User: The target is an antibiotic biosynthesis monooxygenase family protein from Gammaproteobacteria.

Target sequence: MYTVLYRWKIHHGKQDAFISGWEVITDHYLANHGALGARLHKISDNNFAAYAQWASKEARDIAFSLNDAPQQAVEKMQESIISSLYPIEMYVISDKLNYNKAKQSNA

Starting nanobody: QLQLVESGGGLVQAGGSLRLSCTASGSNYNMGWFRQGPGKEREFVAVINTDGSRTYYVDSVKGRFTISRDNAKNTLYLQMNSLKSEDTAVYYCAAGESPYLVFLYWGKGTRVTVSS

In silico complex, binder last:
Amino acid sequence: MYTVLYRWKIHHGKQDAFISGWEVITDHYLANHGALGARLHKISDNNFAAYAQWASKEARDIAFSLNDAPQQAVEKMQESIISSLYPIEMYVISDKLNYNKAKQSNA
Amino acid sequence: QLQLVESGGGLVQAGGSLRLSCTASGSNYNMGWFRQGPGKEREFVAVINTDGSRTYYVDSVKGRFTISRDNAKNTLYLQMNSLKSEDTAVYYCAAGESPYLVFLYWGKGTRVTVSS
Repeated sequence: MYTVLYRWKIHHGKQDAFISGWEVITDHYLANHGALGARLHKISDNNFAAYAQWASKEARDIAFSLNDAPQQAVEKMQESIISSLYPIEMYVISDKLNYNKAKQSNA
Repeated sequence: QLQLVESGGGLVQAGGSLRLSCTASGSNYNMGWFRQGPGKEREFVAVINTDGSRTYYVDSVKGRFTISRDNAKNTLYLQMNSLKSEDTAVYYCAAGESPYLVFLYWGKGTRVTVSS
């Protein structure tokens, strides 16, 4: 499973707009384009990270190339973001997350 | 690796216009303009997707600035109209991933000064 860690610095006071935009964009990819899940994390008041899961790098790159993310949500994120770091690309080699694995039909 | 080179910055009077250009050594990236004013953090200005079908602007420039691209020339543009003193900044061309606004490649910037 291909995973990516994104990191952003945001403008002071823009936390709610950033979170809202990220959630709408992420729900879009979960519902429509094969995203396997993501978590948004607060590092500090104006620094955030997201861990995102995809079947492959190619699957994510295809999904992003479709250019159909909800425009208002992208604008909310853009107005909130000062800068972003290089994403860290990773592959899952051991999985100990606190989910009930008996309810998940795939590994 | 993608190389980005900005041009077109300069001194302009308030109410004037200026067109910035950015040449890229490749294509197939979402591209954008960012700016950093004196004593301020770098801020988003505008983004355009790979085929130019979608654009996004910060509110303070909507109706005044227009982002566009010519993929045959690997060139990004920013048409800046009705310039204000608050638009004074170094403008950076950037390329990377949309929609999460992760920009991986950055130009060295071009300076725009708006005099009143």

Reply: All structures and binding outcomes here are computed predictions rather than measurements.

User: What does E97K do to the nanobody?

Reply: Binder Glu97 forms a salt bridge with target Arg60. The mutant ranks worse than the start, and the model cannot place it reliably. Lysine would put a positive charge beside the arginine, probably turning attraction into repulsion.

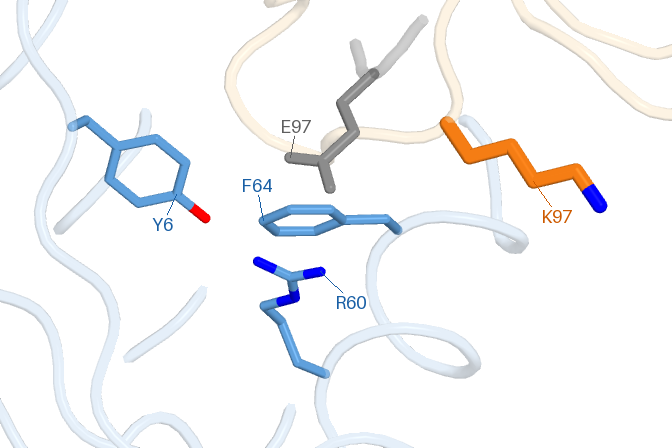
E97K overlaid on the earlier pose, with the old side chain in gray, the new one in orange, and target Tyr6, Arg60 and Phe64 in blue. These views use one predicted model apiece and draw its polar contacts as dashes; a bond that most other predictions lack is treated as absent in the text.

User: What about R54S?

Reply: Binder Arg54 hydrogen-bonds to the backbone of target Asn67 and Ala69 and rests against Asn67 and Asp68. The mutation is expected to hurt, and no dependable pose emerges. Serine is probably too short to reach that loop as arginine does.

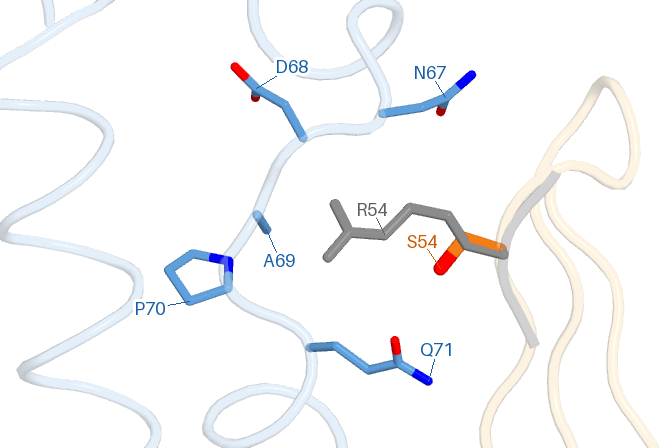
R54S overlaid on the earlier pose, beside target Asn67 through Gln71.

User: How does R54Y/Y100V fare?

Reply: Along with Arg54 and its loop contacts, this replaces binder Tyr100, which sits among target Trp8, Trp22, Ile25, Tyr29, Phe64 and Met77. Its hydroxyl hydrogen-bonds to target Thr26, and its backbone to Trp8. The mutant scores far below the start, with no trustworthy placement. Valine would likely leave the hydrophobic pocket underfilled, though this pair alone cannot apportion the blame.

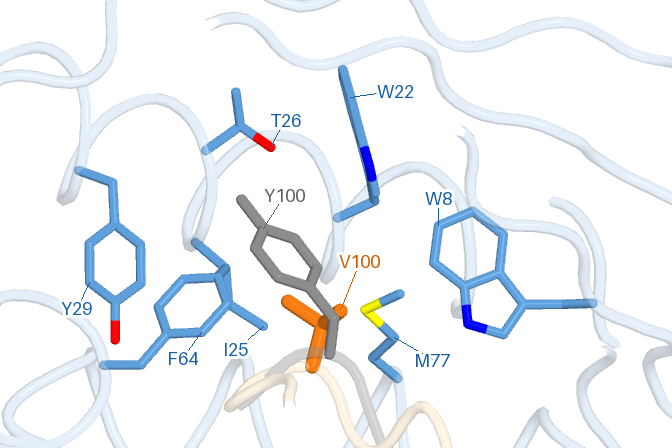
Y100V among target residues including Trp8, Trp22, Thr26 and Phe64.

User: And L101A/F103L?

Reply: Binder Leu101 lies against target Met77, Gln78 and Ile81, and both it and binder Phe103 make backbone hydrogen bonds to target Ser84. The pair is predicted to be damaging, and its binding mode is uncertain. Alanine plausibly gives up leucine's hydrophobic contact, but the change at 103 may contribute too.

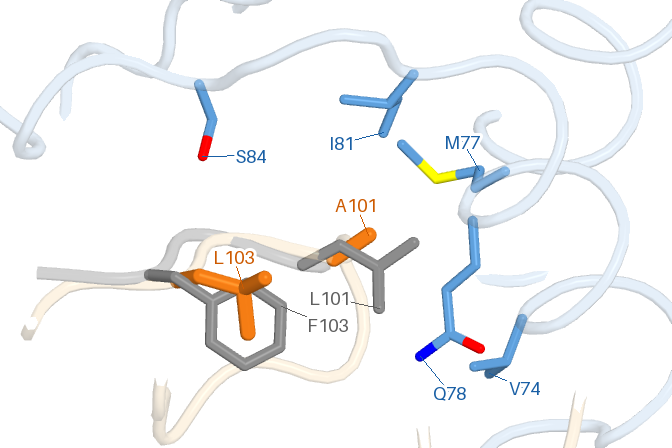
L101A/F103L with target Val74, Met77, Gln78, Ile81 and Ser84.

User: What happens with R54Y alone?

Reply: This again removes the arginine that bonds to the target backbone at Asn67 and Ala69. It ranks worse than the start and has no reliable pose. A rigid tyrosine probably cannot reproduce the hydrogen bonds of arginine's flexible, donor-rich side chain. The drop is smaller than for R54Y/Y100V, suggesting that Y100V does additional harm in that pair.

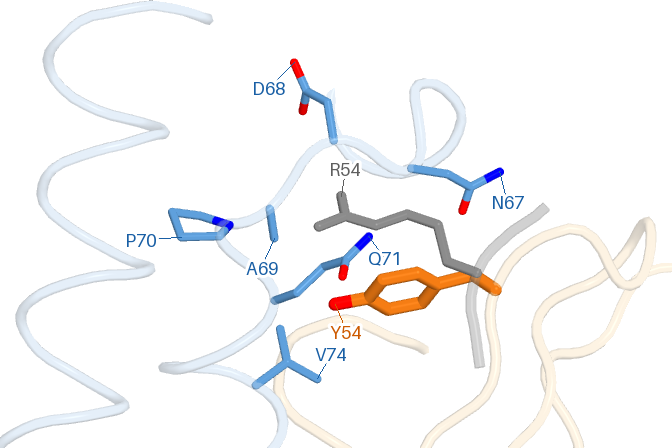
R54Y beside target Asn67 through Gln71 and Val74.

User: What does R54L/V102F do?

Reply: Binder Arg54 holds the target's Asn67 loop, while binder Val102 touches target Tyr6 and Pro87. Together the mutations are expected to reduce affinity. The new contacts are unclear: leucine's side chain cannot hydrogen-bond and phenylalanine might crowd its site, but neither effect is isolated.

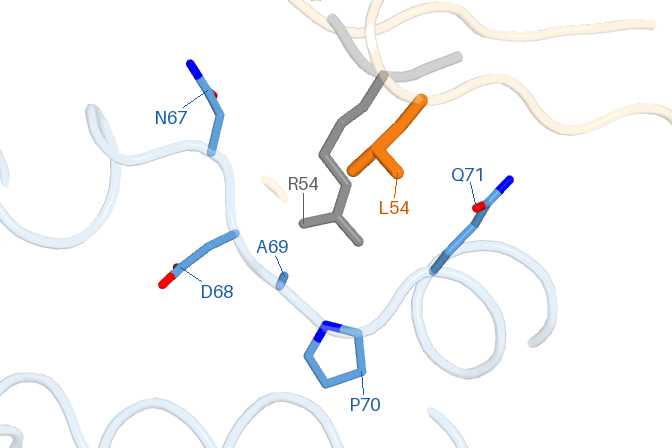
R54L next to target Asn67, Asp68, Ala69, Pro70 and Gln71.

User: How about T55D?

Reply: Binder Thr55 hydrogen-bonds to target Gln71 through its backbone. The mutant scores below the start and cannot be positioned with confidence. Aspartate has the same backbone atoms, so that contact does not explain the loss.

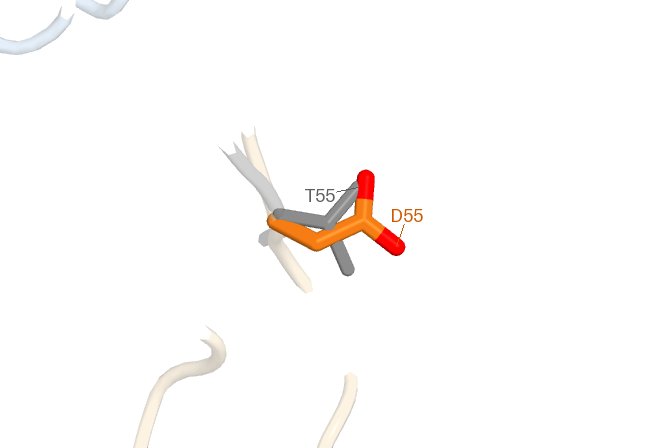
T55D overlaid on the earlier pose, with no target residue close enough to be drawn.

User: What is the prediction for Y100L?

Reply: Binder Tyr100 fills the pocket around target Trp8, Trp22 and Met77 and bonds to Thr26. Leucine is predicted to be tolerated, ranking about level with the start, which remains the best design so far. Leu100 keeps the backbone bond to target Trp8 and touches Tyr6 and Phe64, but loses the Thr26 bonds. A suitably shaped hydrophobic side chain can apparently substitute here without a hydroxyl.

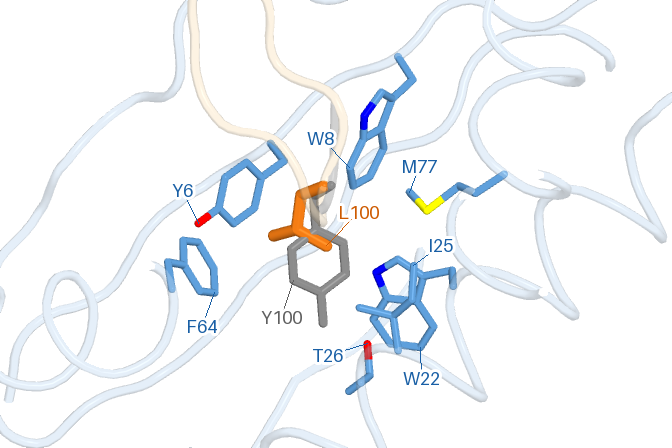
Y100L with target residues including Tyr6, Trp8, Thr26 and Phe64.

User: And for E97Y/L101F?

Reply: Binder Glu97 pairs with target Arg60, and binder Leu101 meets target Met77, Gln78 and Ile81. This mutant ranks worse than the start, leaving no clear arrangement to inspect. Losing the charge pair could be responsible, as could forcing a broad ring into leucine's space.

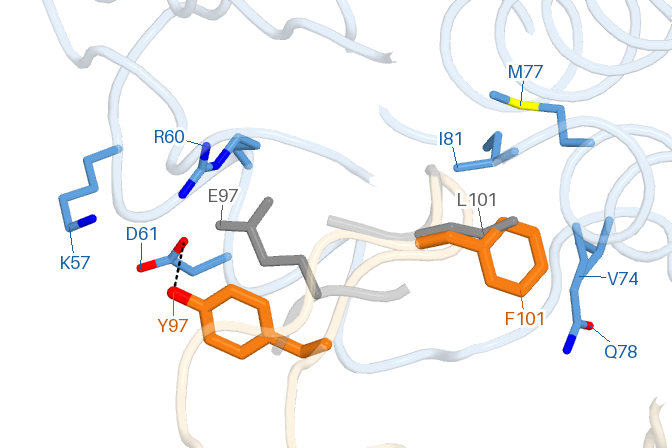
E97Y/L101F with target residues including Arg60, Asp61, Met77 and Ile81.

User: What does D51T change?

Reply: Binder Asp51 only grazes target Asn67. Threonine is expected to hurt, and the modelled complex is unreliable. So slight a contact offers no explanation.

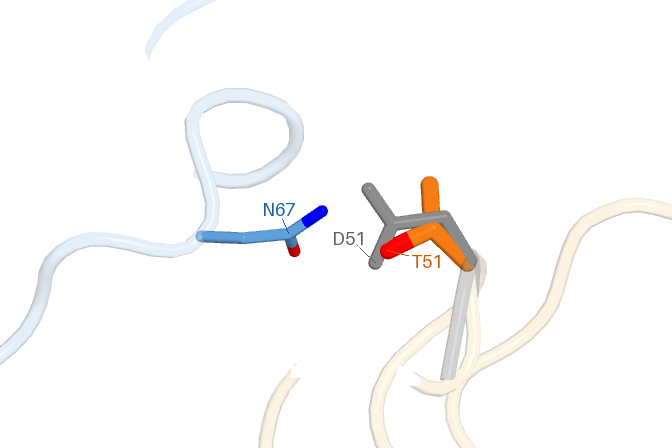
D51T overlaid on the earlier pose, near target Asn67.

User: How does R54S/L104E compare?

Reply: Binder Arg54 bonds to the backbone of target Asn67 and Ala69, and binder Leu104 leans on target Tyr86 and Pro87. The mutant scores far above the start and becomes the best design so far, so both mutations carry forward.

The nanobody shifts on the target. Its Ser54 hydrogen-bonds to target Gln71, and its Glu104 touches target Pro87. Binder Arg42 gains a bond to the backbone of target Ser84, and binder Phe44 trades its contact with target Gln78 for a backbone-to-backbone bond with Ile82. Binder Tyr56 leaves target Gln71 and reaches Glu79, while binder Asn49 loses touch with target Asn67.

Since R54S alone ranks worse, the gain seems to need Glu104, though whether L104E would suffice alone is unknown. The pair may favor a pose that lies better along the target strand at Ile82 to Ser84.

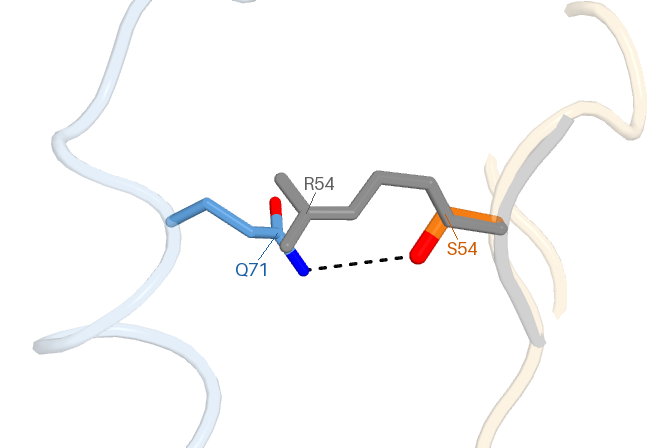
R54S near target Gln71, with the old binder overlaid on the new pose.

User: From there, what does V102I/E104W do?

Reply: Binder Val102 now nestles against target Tyr6, Trp8 and Pro87, and binder Glu104 also touches Pro87. The pair is predicted to be highly damaging relative to the best design so far, with no credible pose. Both side chains grow and a negative charge disappears, so crowding or electrostatics could be at fault.

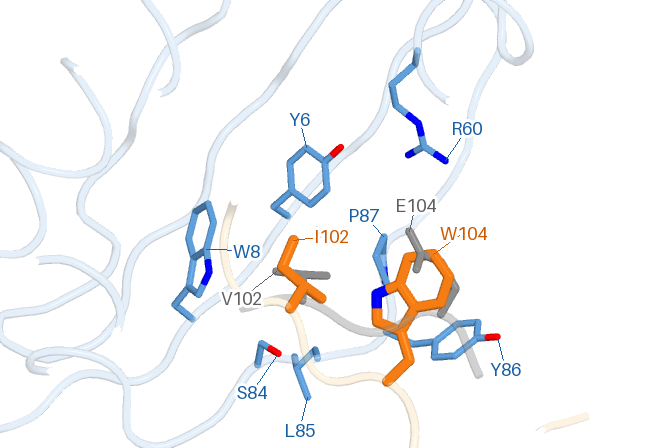
V102I/E104W with target residues including Tyr6, Trp8, Arg60 and Pro87.

User: What about Y56F/F103T?

Reply: Binder Tyr56 rests on target Gln78 and Glu79, while binder Phe103 just brushes target Ser84, Tyr86 and Pro87. The mutant ranks far worse, and its placement is uncertain. The tyrosine hydroxyl may matter, or Phe103 may support the shape of its own loop; this pair cannot distinguish the two.

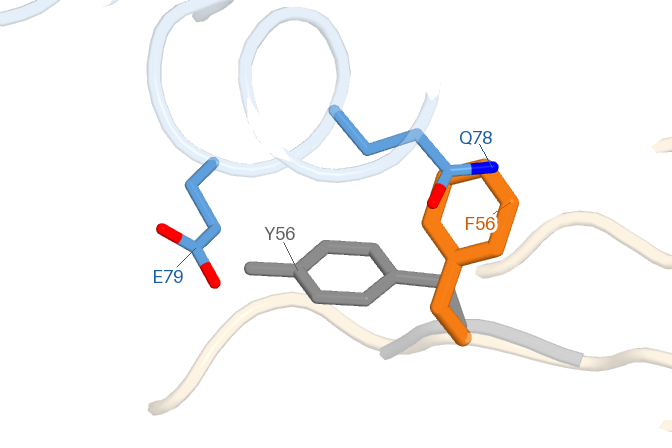
Y56F overlaid on the earlier pose, beside target Gln78 and Glu79.

User: And T50S?

Reply: Binder Thr50 makes only glancing contact with target Asn67 in the shifted pose. Serine is predicted to be advantageous, and T50S joins R54S/L104E in the best design so far. Ser50 still only skims Asn67, and binder Arg42 loses its bond to the backbone of target Ser84. These contacts do not explain why removing a methyl group helps.

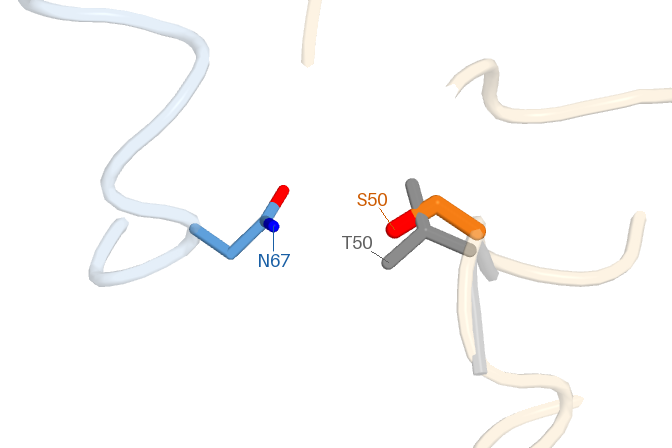
T50S near target Asn67.

User: How does Y56T/V102Y do?

Reply: Binder Tyr56 covers target Gln78 and Glu79, and binder Val102 fits against target Tyr6, Trp8 and Pro87. The pair is expected to reduce affinity sharply.

Tyr102 spreads over target Tyr6 to Trp8 and Ser84 to Pro87, bonding to the backbone of Arg7 and Leu85. However, Thr56 hardly reaches target Glu75 and Gln78. The mutant also loses links present in the best design so far: binder Arg42's backbone bond to target Ser83, and binder Glu104's salt bridge with target Arg60. The added contacts apparently fail to offset these losses, though neither mutation can be blamed alone.

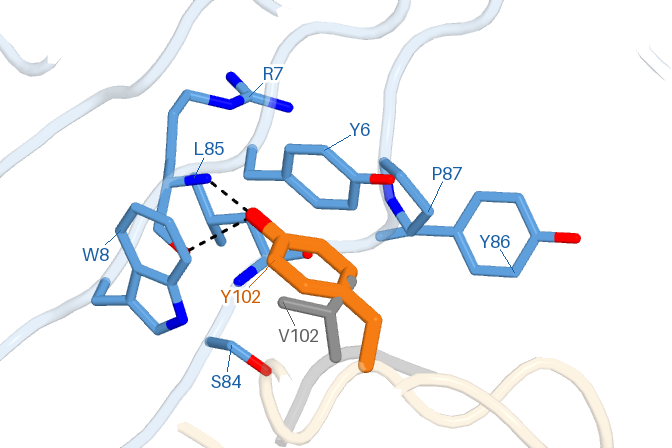
V102Y with target Tyr6 through Trp8 and Ser84 through Pro87.

User: What does Y100I do?

Reply: Binder Tyr100 sits among target Trp8, Trp22, Ile25, Phe64 and Met77, with hydrogen bonds to Trp8 and Thr26. The mutant scores far below the best design so far and yields no dependable complex. Isoleucine, like valine, branches right next to the backbone, which may suit this pocket or the binder loop poorly. That would fit leucine being tolerated, although that result comes from the starting design.

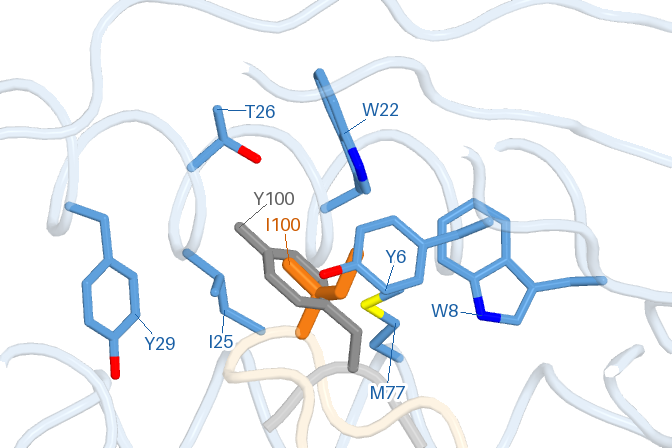
Y100I among target residues including Trp8, Trp22, Thr26 and Met77.

User: How about Y56V?

Reply: Binder Tyr56 lies across target Gln78 and Glu79. Valine is expected to hurt badly. It keeps contact with Gln78 but not Glu79, and binder Arg42 again loses its backbone bond to target Ser83. A short side chain probably cannot span this helix surface, which may also loosen the neighboring strand contact.

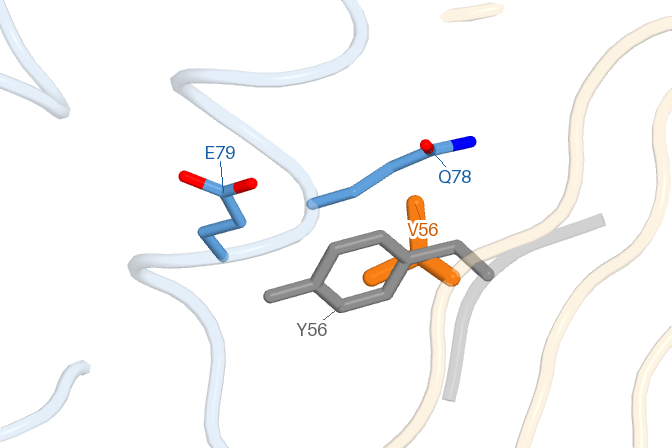
Y56V beside target Gln78 and Glu79.

User: Which design ranks best overall, and what does this target want from a binder?

Reply: The best is T50S/R54S/L104E, which ranks far better than the start and has a moderately confident predicted interface.

Its sequence: QLQLVESGGGLVQAGGSLRLSCTASGSNYNMGWFRQGPGKEREFVAVINSDGSSTYYVDSVKGRFTISRDNAKNTLYLQMNSLKSEDTAVYYCAAGESPYLVFEYWGKGTRVTVSS

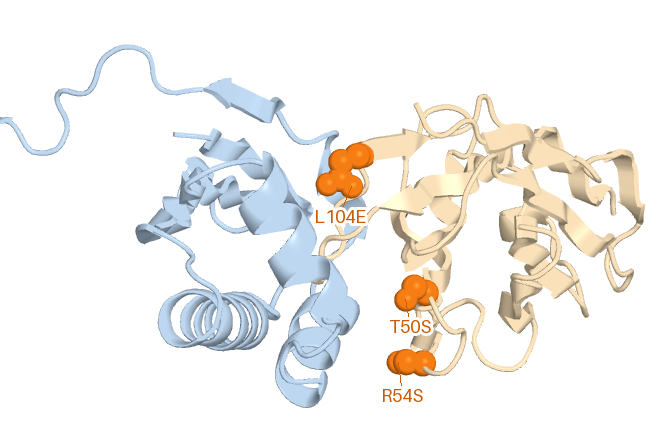
The whole final complex, with the target in pale blue, the binder in pale orange and the side chains of T50S/R54S/L104E as orange spheres.

The predictions favor a hydrophobic binder loop from Pro99 to Val102. Pro99 meets target Tyr29, Phe64 and Ala69, while Tyr100 fills the pocket at target Trp8 and Trp22 and bonds to Thr26. Leu101 lies against target Gln78 and Ile81, and compact Val102 against target Tyr6, Trp8 and Pro87.

Around that loop, they favor tyrosine at binder position 56 over target Gln78 and Glu79, and backbone bonds from binder Arg42 and Phe44 to target Ser83 and Ile82. Acidic side chains meet the target's positive charges, binder Glu41 pairing with Lys9 and binder Glu104 with Arg60. Serine is preferred at binder position 50, and at 54 when Glu104 accompanies it.

They argue against valine or isoleucine at binder position 100, short side chains at 56, lysine at 97, aspartate at 55 and threonine at 51. Larger residues at 102 and replacements at 101 or 103 also rank worse, but appear only in double mutants, so that advice is less certain.